# Case Study: An Antibody on a Helical DNA Alkylation Repair Protein

The target was a DNA alkylation repair protein from Bacteroidota, possibly one domain of it. The binder was an antibody Fv, with a heavy and a light variable domain. Every structure and binding effect described here was predicted by computer, and none was measured in a laboratory.

Target sequence: MILPLCFERIQFIPYLDLIEKYSFDSRNFVKKAVNWALRQIGKRNKELGILALHCSQRILLQQHKSAQWIAKDAIRELNDKWN

Starting design: VH: QVQLVQSGAEVKKPGSSVKVSCKASGGIISNYLISWVRQAPGQGLEWMGWIIANYDLDNYAQKFQGRVIITADESSNTAYMELNSLKSEDTAVYYCAKDLNSLGSRSPPYLSQEFDIWGQGTMVTVSS VL: DIVLTQTPLSLPVSLGDQASISCRSSQSLLDEYLNTYLHWYLQKPGQSPKLLIYKVSNRFSGVPDRFSGSGSGTDFTLKISRVEAEDLGVYFCSQPLGFLTTTFGAGTKLELK

The predicted pose of the binder on its target:
């Protein structure tokens, strides 16, 4: 039996949830830190790249400029790396 | 009611390029995720890529990376798919389709690529 | 890449029959929040595909209740309780997981005996 999620994926889901929660913060320092964290998780391996892209899509849909910037930047980098 | 109307059929020679248009009415094309899907004669559906023009974002199937360019022109409310270096196996009907969920929708947690409106299709024939 | 395998490839029926079409995924279609993203389309002869069912079991607007979708994980089913003439055509399943891409099954042709 092959599990649909690797053990490492499960460990990072709470951090992705926090990233999504704090994507509303428009302060430049916070916005960049949240974007950096999202991209670092997504670059860790291909499975986490998928999870980070899913998170990025949810953030993109939030109708908030800081969130949109965070998501667009992450989507471009992660697709470029893994797709 | 949103509608997508595509450009007419084309006959192309191998090695050339084709650019198919997809004009939206009843909505603003830059507000949608627009995908391009092709279907070779008697075959199934093959996803090529999508664009979200408002975000200047696109994504392509690995098979087409480097050969396909998807764009949109907000002033004409039209999306385009350009396929370069055509081969006979590129003979297909090319469809544009929009995601059920537009930008600003929060119903699903993300765009799930549920294609609710499709263009009528554009036949592209590649022959020598 | 996630592969969707549809069976059967051809399904001959009589009008009024119950029909059942299978779509099997090479990987689970369950996302990290326990949502499942599997969609069904019908392409009638000479027409563009039309959305029937999204997210496993949700009927799209205007789709009759004789269509139902079910399944989980890797195994999904589209059922038609009583086939009508307008139901004939090719049925495709699709999924959008992975790198924000979409793949389709090869299709199941529903046709008269």
């Amino acid at each position: 039996m092959i599990l649909p999620l690797c053990f490492e994926r499960i460990q990072f889901i709470p951090y992705l949830d926090l990233i999504e929660k704090y994507s509303f913060d428009s302060r430049n320092f916070v916005k960049k830190a949240v974007n950096w964290a999202l991209r670092q998780i997504g670059k860790r391996n291909k499975e986490l790249g998928i999870l980070a892209l899913h998170c990025s899509q949810r953030i993109l849909l939030q109708q908030h400029k800081s969130a949109q910037w965070i998501a667009k930047d992450a989507i471009r980098e992660l697709n470029d790396k893994w797709n | 009611q949103v509608q997508l109307v595509q450009s007419g059929a084309e006959v192309k020679k191998p090695g050339s390029s084709v650019k198919v248009s997809c004009k939206a009415s009843g909505g603003i094309i830059s507000n949608y995720l627009i995908s391009w899907v092709r279907q070779a004669p008697g075959q199934g559906l093959e996803w090529m890529g999508w664009i979200i023009a408002n975000y200047d974002l696109d994504n392509y199937a690995q098979k087409f990376q480097g050969r396909v360019i998807i764009t949109a022109d907000e002033s004409s409310n039209t999306a385009y798919m350009e396929l370069n270096s055509l081969k006979s196996e590129d003979t297909a009907v090319y469809y544009c389709a929009k995601d059920l969920n537009s930008l600003g929708s929060r119903s699903p947690p993300y765009l799930s690529q549920e294609f609710d409106i499709w263009g009528q299709g554009t036949m592209v024939t590649v022959s020598s | 890449d996630i592969v969707l395998t549809q069976t059967p490839l051809s399904l001959p029926v009589s009008l009024g029959d119950q029909a059942s079409i299978s779509c099997r995924s090479s990987q689970s279609l369950l996302d990290e929040y326990l949502n499942t993203y599997l969609h069904w389309y019908l392409q009638k002869p000479g027409q563009s595909p039309k959305l029937l069912i999204y997210k496993v079991s949700n009927r799209f607007s205007g789709v009759p209740d004789r269509f139902s979708g079910s399944g989980s994980g890797t195994d999904f089913t589209l059922k038609i309780s009583r086939v009508e003439a307008e139901d004939l055509g090719v049925y495709f399943c699709s999924q959008p997981l992975g790198f924000l891409t979409t793949t389709f099954g090869a299709g199941t042709k529903l046709e008269l005996k």

Residues are numbered sequentially along each chain, not by an antibody scheme. Binder residues are labelled heavy or light; the others belong to the target.

The starting design lay across a largely helical surface. Heavy CDR-H2 covered one side: Tyr55 packed on the target's Leu60, Gln68 and Lys72, Asp56 paired with Arg76, and Leu57 lay against Leu60, Lys72, Ile75 and Arg76. Heavy CDR-H3 reached Gln57, Arg58 and Leu61. On the light chain, Glu32 and Tyr33 met His54 and Arg58, while Phe99 and Leu100 filled a greasy area around Leu53, Ile75 and Trp82.

## Heavy Asn54 to Arg, Pro109 to Lys, Tyr110 to Leu; light Leu34 to Phe

This variant placed arginine at heavy Asn54, lysine at heavy Pro109, leucine at heavy Tyr110 and phenylalanine at light Leu34. Pro109 had packed on the target's Arg58 and Tyr110 on Gln57; the other two had no lasting contact. The result was a predicted gain, and the variant became the working design. Leu110 kept the packing on Gln57, Lys109 only grazed Gln57 and Leu61, and Phe34 brushed Arg9. The whole binder also shifted, so the gain cannot be assigned to one mutation.

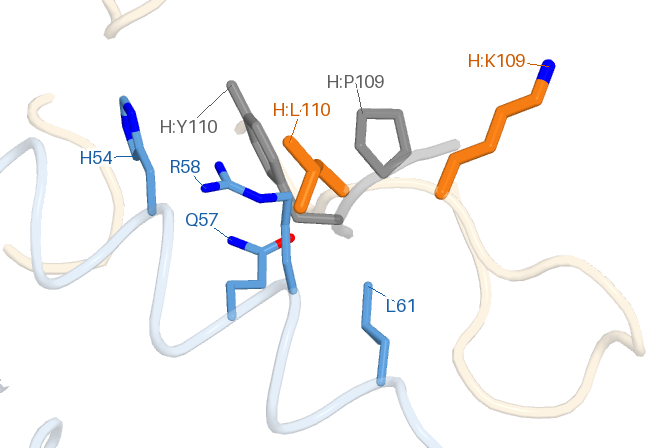
Heavy Leu110 and Lys109 (orange) with the former Tyr110 and Pro109 (gray), near the target's His54, Gln57, Arg58 and Leu61 (blue). These views use one predicted model apiece and draw its polar contacts as dashes; only those that persist from model to model count as bonds in the text.

## Heavy Tyr55 to Thr

A single mutation put threonine in place of heavy Tyr55 in CDR-H2, whose ring packed on the target's Leu60, Gln68 and Lys72. The variant ranked far worse, and the working design stood. The model gave no dependable placement for Thr55. Threonine is small and has no ring, so it probably could not cover the same surface.

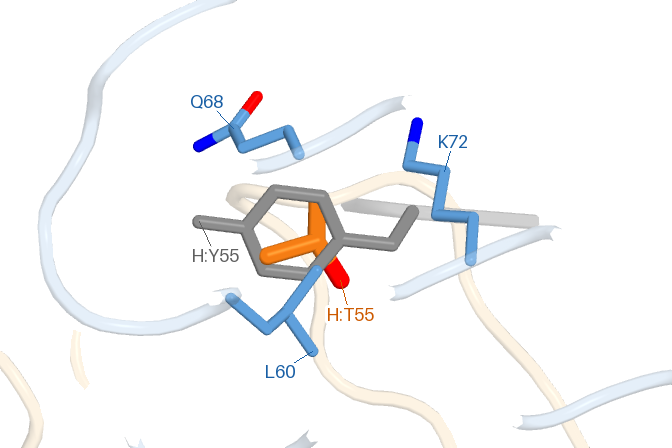
Heavy Thr55 in place of Tyr55, with the target's Leu60, Gln68 and Lys72.

## Heavy Tyr55 to Asp, Leu57 to Gln; light Phe99 to Thr, Leu100 to Val

Here aspartate replaced heavy Tyr55, glutamine heavy Leu57, threonine light Phe99 and valine light Leu100. Leu57 had packed on the target's Lys72, Ile75 and Arg76, Phe99 on Leu53, Gln57 and Ile75, and Leu100 on Leu53, Asn79, Trp82 and Asn83. A large predicted loss followed, and the variant was dropped. Its interface could not be placed reliably. Swapping greasy side chains for polar or smaller ones is a likely cause, though the shares cannot be separated.

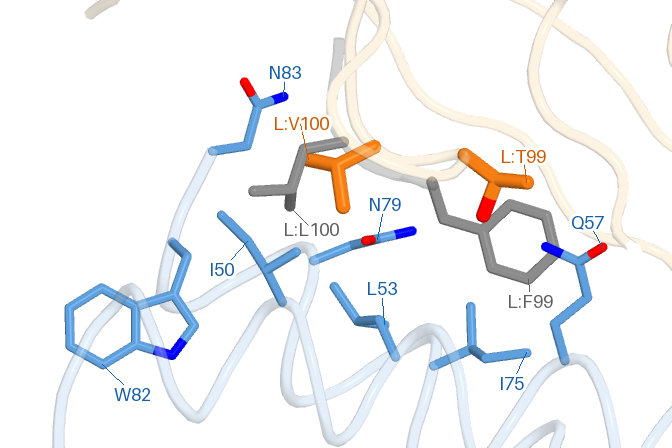
Light Val100 and Thr99 laid onto the earlier design's pose, near the target's Ile50, Leu53, Gln57, Ile75, Asn79, Trp82 and Asn83.

## Heavy Leu57 to Ala, Leu110 to Phe; light Glu32 to Asp, Phe99 to Leu

This variant carried alanine at heavy Leu57, phenylalanine at heavy Leu110, aspartate at light Glu32 and leucine at light Phe99. Glu32, in CDR-L1, had packed on the target's Ile13, hydrogen-bonded to His54 and formed a salt bridge with Arg58. The variant was expected to be a much weaker binder, so the working design was kept. No new contacts could be read with confidence. Alanine's small size at position 57 may have contributed, but four mutations arrived together.

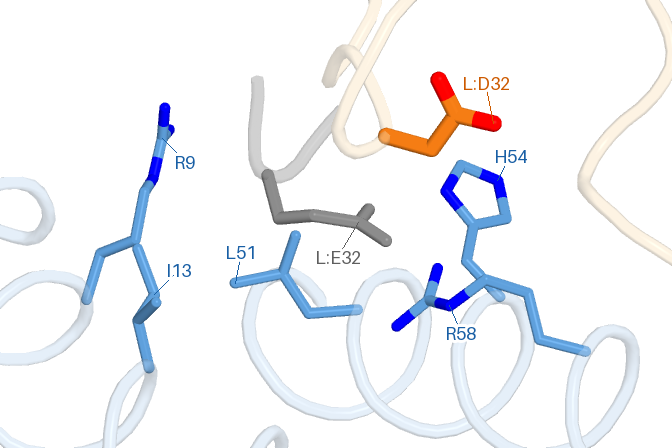
Light Asp32 in place of Glu32, with the target's Arg9, Ile13, Leu51, His54 and Arg58.

## Heavy Asp56 to Gln, Asn59 to Tyr, Leu103 to Val, Leu110 to Gln

All four mutations were in the heavy chain: glutamine for Asp56, tyrosine for Asn59, valine for Leu103 and glutamine for Leu110. Asp56 had made a backbone hydrogen bond to the target's Arg76. Asn59 had packed on Asn79 and hydrogen-bonded to Asn83, while Leu103 had touched Leu61 and Leu110 had touched Gln57. Together the changes were predicted to be severely harmful, and none was carried forward. The modelled interface was unreliable; the much larger Tyr59 may have been hard to fit.

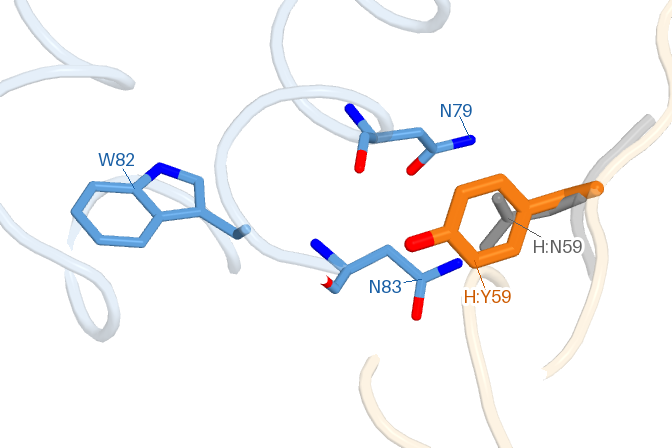
Heavy Tyr59 laid onto the earlier design's pose, near the target's Asn79, Trp82 and Asn83.

## Heavy Tyr55 to Phe

Phenylalanine replaced heavy Tyr55, a change that removes only the ring's hydroxyl. The old side chain had packed on the target's Leu60, Gln68 and Lys72. The mutation was predicted to be helpful, and with it came a new working design. Phe55 packed on the same three residues. Its less polar ring probably suits the greasy surface of Leu60 a little better.

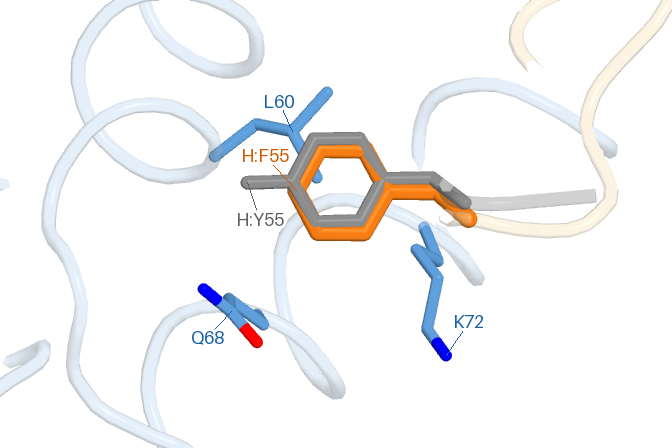
Heavy Phe55 in place of Tyr55, with the target's Leu60, Gln68 and Lys72.

## Heavy Asp56 to Trp, Leu103 to Tyr, Pro108 to Arg; light Glu32 to Asp

Tryptophan replaced heavy Asp56, tyrosine heavy Leu103, arginine heavy Pro108 and aspartate light Glu32. Asp56 had held the target's Arg76 through a salt bridge and a backbone hydrogen bond, Pro108 had packed on Leu61, and Glu32 had paired with Arg58. The variant ranked worse and was set aside. The binder settled in a different pose: Trp56 packed on Gln63, and Asp32 kept only packing on His54. Arg108 paired with Glu20 but sat close to Arg58, where like charges would be expected to repel.

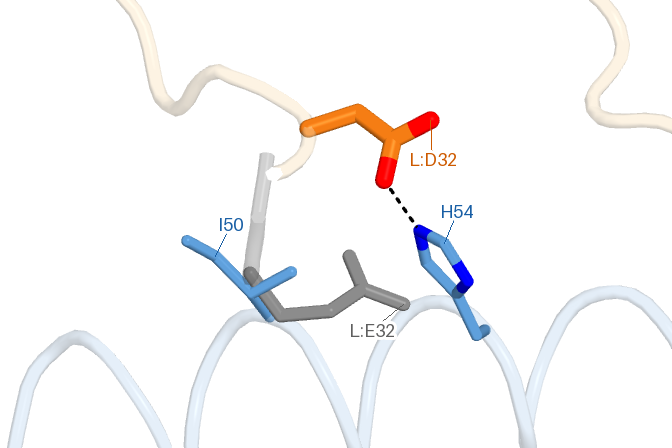
Light Asp32 and the former Glu32, the old binder laid onto the new pose, near the target's Ile50 and His54.

## Heavy Leu110 to Phe; light Gly98 to Tyr, Phe99 to Tyr, Leu100 to Ile

Phenylalanine took the place of heavy Leu110, and in CDR-L3 tyrosine replaced both Gly98 and Phe99, with isoleucine at Leu100. Gly98 had merely grazed the target's His54, while Leu100 had packed on Ile50, Leu53, Asn79, Trp82 and Asn83. The outcome was a large predicted loss, leaving the working design unchanged. Ile100 now packed only on Leu53, and Tyr98 leaned on Ile50. Crowding from two tyrosines side by side is one plausible reason.

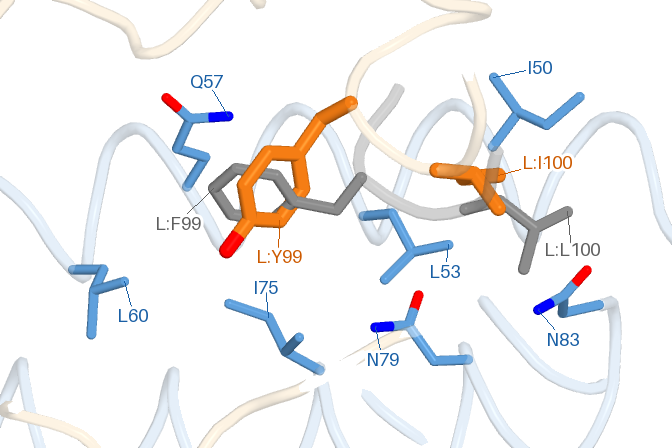
Light Ile100 and Tyr99 in place of Leu100 and Phe99, near the target's Ile50, Leu53, Gln57, Leu60, Ile75, Asn79 and Asn83.

## Heavy Phe55 to Tyr, Asn59 to Ser, Lys109 to Arg; light Gly98 to Ser

This variant returned tyrosine to heavy position 55 and added serine at heavy Asn59, arginine at heavy Lys109 and serine at light Gly98. Asn59 had packed on the target's Asn79 and hydrogen-bonded to Asn83. The set was expected to give a weaker binder, and it went no further. Tyr55 kept its packing and gained a hydrogen bond to Gln68, and Ser98 gained one to His54. The shorter Ser59 kept Asn83 but lost Asn79, which may have offset those additions.

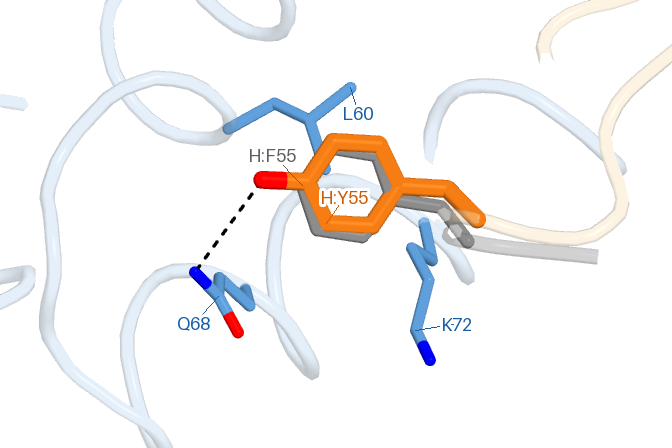
Heavy Tyr55 in place of Phe55, with the target's Leu60, Gln68 and Lys72.

## Heavy Phe55 to Val, Leu110 to Trp; light Leu30 to Gln, Gly98 to Asn

Valine replaced heavy Phe55, tryptophan heavy Leu110, glutamine light Leu30 and asparagine light Gly98. Leu30 had offered a backbone hydrogen bond to the target's Arg9, and Leu110 had packed on Gln57 and Arg58. Taken together, the mutations were predicted to be roughly harmless, with no advance on the working design. Val55 still packed on Leu60 but no longer on Gln68. Trp110 added His54 to its packing and Asn98 hydrogen-bonded to Asn83, so gains may have balanced losses.

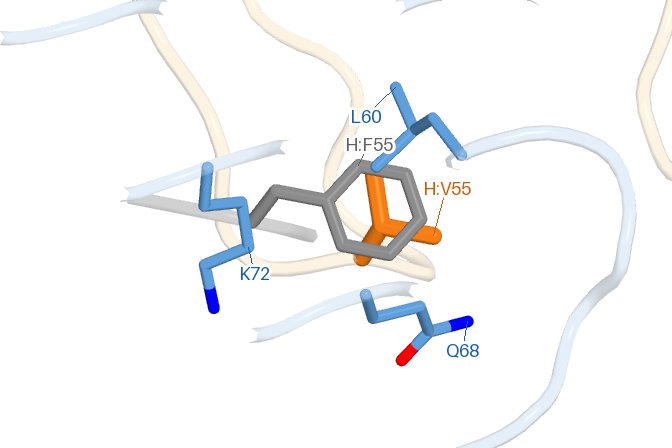
Heavy Val55 in place of Phe55, with the target's Leu60, Gln68 and Lys72.

## Heavy Ile28 to Ser, Pro108 to Gly; light Phe34 to Leu, Phe99 to Leu

Serine replaced heavy Ile28, glycine heavy Pro108, and leucine both light Phe34 and light Phe99. Ile28 had made no lasting contact, Pro108 had packed on the target's Leu61, and Phe99 on Gln57, Leu60 and Ile75. The variant ranked about level, and the working design stayed. Leu99 kept only Gln57, and Gly108 touched nothing steadily. The contacts do not explain why these losses cost so little.

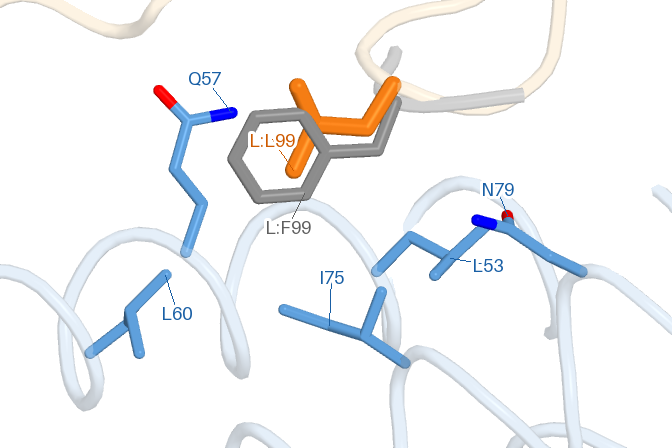
Light Leu99 in place of Phe99, near the target's Leu53, Gln57, Leu60, Ile75 and Asn79.

## Heavy Phe55 to Val, Ser105 to Asn; light Tyr33 to Phe, Phe34 to Tyr

Valine again replaced heavy Phe55, now with asparagine at heavy Ser105, phenylalanine at light Tyr33 and tyrosine at light Phe34. Tyr33 had packed on the target's Arg58, and Ser105 had grazed Gln63. This time the predicted loss was large, and the variant was rejected. No trustworthy interface emerged. Val55 had been tolerated in other company, so it cannot simply be blamed, and the cause remains open.

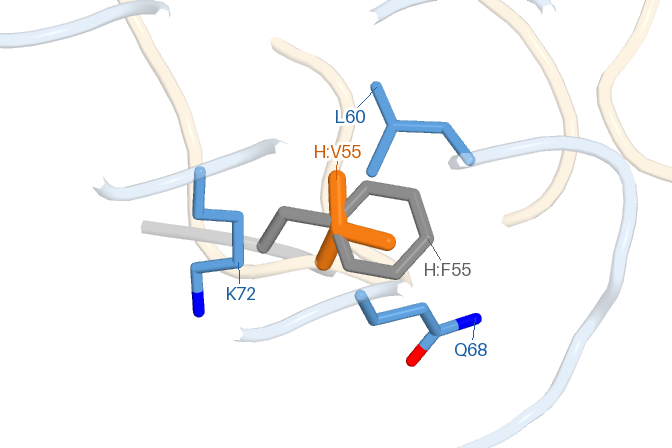
Heavy Val55 in place of Phe55, with the target's Leu60, Gln68 and Lys72.

## Heavy Gly104 to Asn

Asparagine alone replaced heavy Gly104, a CDR-H3 residue with no steady contact. It was predicted to be harmless, neither gain nor loss, and was not adopted. Asn104 just grazed the target's Gln63, apparently too light a touch to matter.

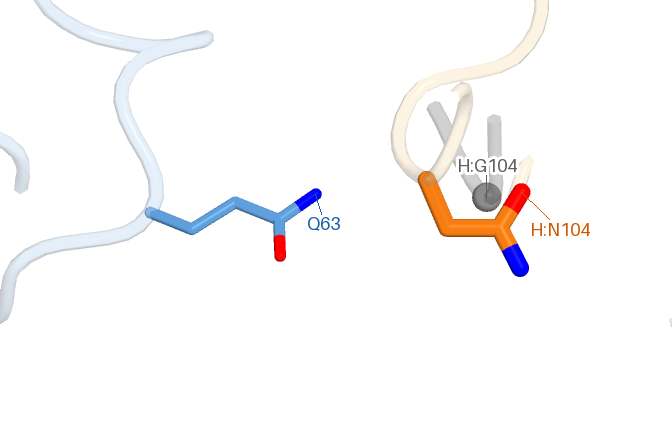
Heavy Asn104 in place of Gly104, near the target's Gln63.

## Heavy Phe55 to Tyr, Pro108 to Ser, Leu110 to Phe; light Phe99 to Leu

Tyrosine returned at heavy Phe55, beside serine at heavy Pro108, phenylalanine at heavy Leu110 and leucine at light Phe99. The residues replaced had covered the target's Leu60, Leu61, Gln57 and Arg58, among others. The combination ranked worse, and the working design held. Tyr55 kept its packing and Phe110 added His54, but Ser108 lost Leu61 and Leu99 kept only Gln57. The lost greasy contact may have weighed against the variant.

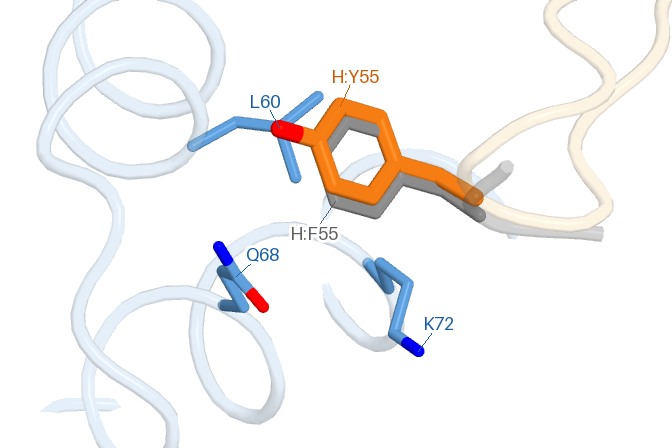
Heavy Tyr55 in place of Phe55, with the target's Leu60, Gln68 and Lys72.

## Heavy Ile52 to Met, Gly104 to Asn; light Gly98 to Val, Phe99 to Leu

Methionine replaced heavy Ile52, asparagine heavy Gly104, valine light Gly98 and leucine light Phe99. Ile52 and Gly104 had lacked steady contacts, and Gly98 had only brushed the target's His54. The variant was expected to be a stronger binder and became the working design. Met52 now packed on Leu60, Val98 on Ile50, Leu53 and His54, and Leu99 on Gln57 and Ile75. Added greasy contact probably helped, even though two light-chain backbone hydrogen bonds to Arg9 disappeared.

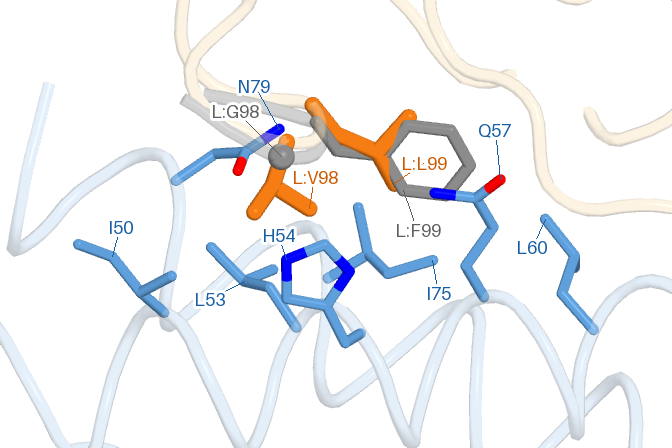
Light Leu99 and Val98 in place of Phe99 and Gly98, near the target's Ile50, Leu53, His54, Gln57, Leu60, Ile75 and Asn79.

## Heavy Lys109 to Asp, Leu111 to Arg; light Tyr33 to Ile, Leu100 to Phe

Aspartate replaced heavy Lys109, arginine heavy Leu111, isoleucine light Tyr33 and phenylalanine light Leu100. Leu111 had packed on the target's Gln57 and bonded to it through its backbone, and Leu100 had packed on Leu53, Asn79, Trp82 and Asn83. A large predicted loss resulted, and the mutations were discarded. The model could not settle the new side chains. Replacing greasy Leu111 with a long, charged residue may have contributed.

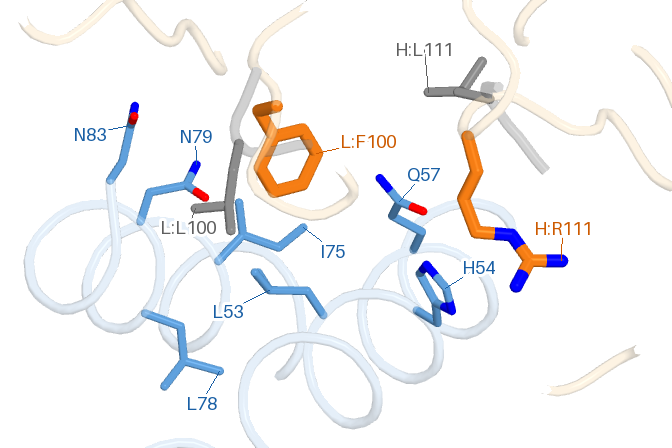
Light Phe100 and heavy Arg111 in place of the two leucines, near the target's Leu53, His54, Gln57, Ile75, Leu78, Asn79 and Asn83.

## Heavy Phe55 to Asp, Arg106 to Gln; light Tyr33 to Glu, Val98 to Tyr

Aspartate replaced heavy Phe55, glutamine heavy Arg106, glutamate light Tyr33 and tyrosine light Val98. Phe55 had packed on the target's Leu60, Gln68 and Lys72, Tyr33 on Arg58, and Val98 on Ile50, Leu53 and His54; Arg106 had no steady contact. The variant ranked far worse, and the working design remained. Asp55 merely skimmed Leu60, Lys72 and Arg76, Glu33 lost Arg58, and Tyr98 lost Leu53. Small, charged Asp55 was probably a poor cover for Leu60.

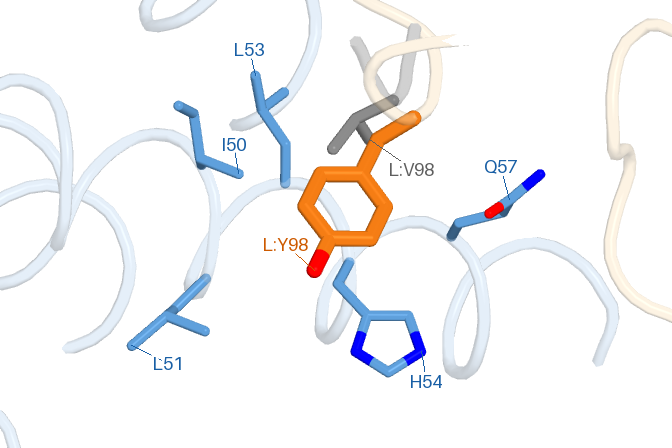
Light Tyr98 in place of Val98, near the target's Ile50, Leu51, Leu53, His54 and Gln57.

## The Final Design

The best design overall was the variant with heavy Met52 and Asn104 and light Val98 and Leu99, built on the earlier gains. It ranked far better than the starting design, and its predicted interface was confident.

Final design: VH: QVQLVQSGAEVKKPGSSVKVSCKASGGIISNYLISWVRQAPGQGLEWMGWIMARFDLDNYAQKFQGRVIITADESSNTAYMELNSLKSEDTAVYYCAKDLNSLNSRSPKLLSQEFDIWGQGTMVTVSS VL: DIVLTQTPLSLPVSLGDQASISCRSSQSLLDEYFNTYLHWYLQKPGQSPKLLIYKVSNRFSGVPDRFSGSGSGTDFTLKISRVEAEDLGVYFCSQPLVLLTTTFGAGTKLELK

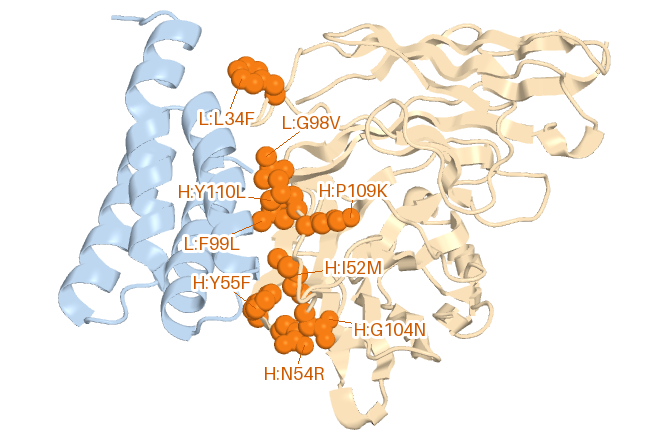
The whole final complex, with the target in pale blue, the binder in pale orange, and side chains that differ from the start as orange spheres.

## What This Target Wants from a Binder

The predictions favor a broad, greasy interface with a few well-placed polar contacts. The clearest position is heavy 55, which faces the target's Leu60, Gln68 and Lys72. An aromatic ring suits it: phenylalanine ranked above tyrosine, and threonine alone brought a large loss. Aspartate fared badly in both combinations that contained it, while valine gave mixed results.

Leucine looks like the safest choice at heavy 57 and light 100, since every variant that replaced either one lost heavily, though always with other mutations. Tyrosine at light 33, beside Arg58, has the same record and the same doubt. A medium-sized greasy residue is favored at light 98, where valine joined a gain and tyrosine appeared only in large losses. Light 99 is less certain: leucine took part in results from a large loss to a gain.

At heavy 110, leucine is a sound default; tryptophan was tolerated in one combination, whereas phenylalanine and glutamine appeared only in losing ones. Asparagine at heavy 59 and glutamate at light 32 also seem worth keeping, as each offers polar contacts and no variant replacing either ranked better. Near Arg58, added positive charge is best treated with caution. Above all, the predictions advise against small or charged side chains where the binder must cover Leu60.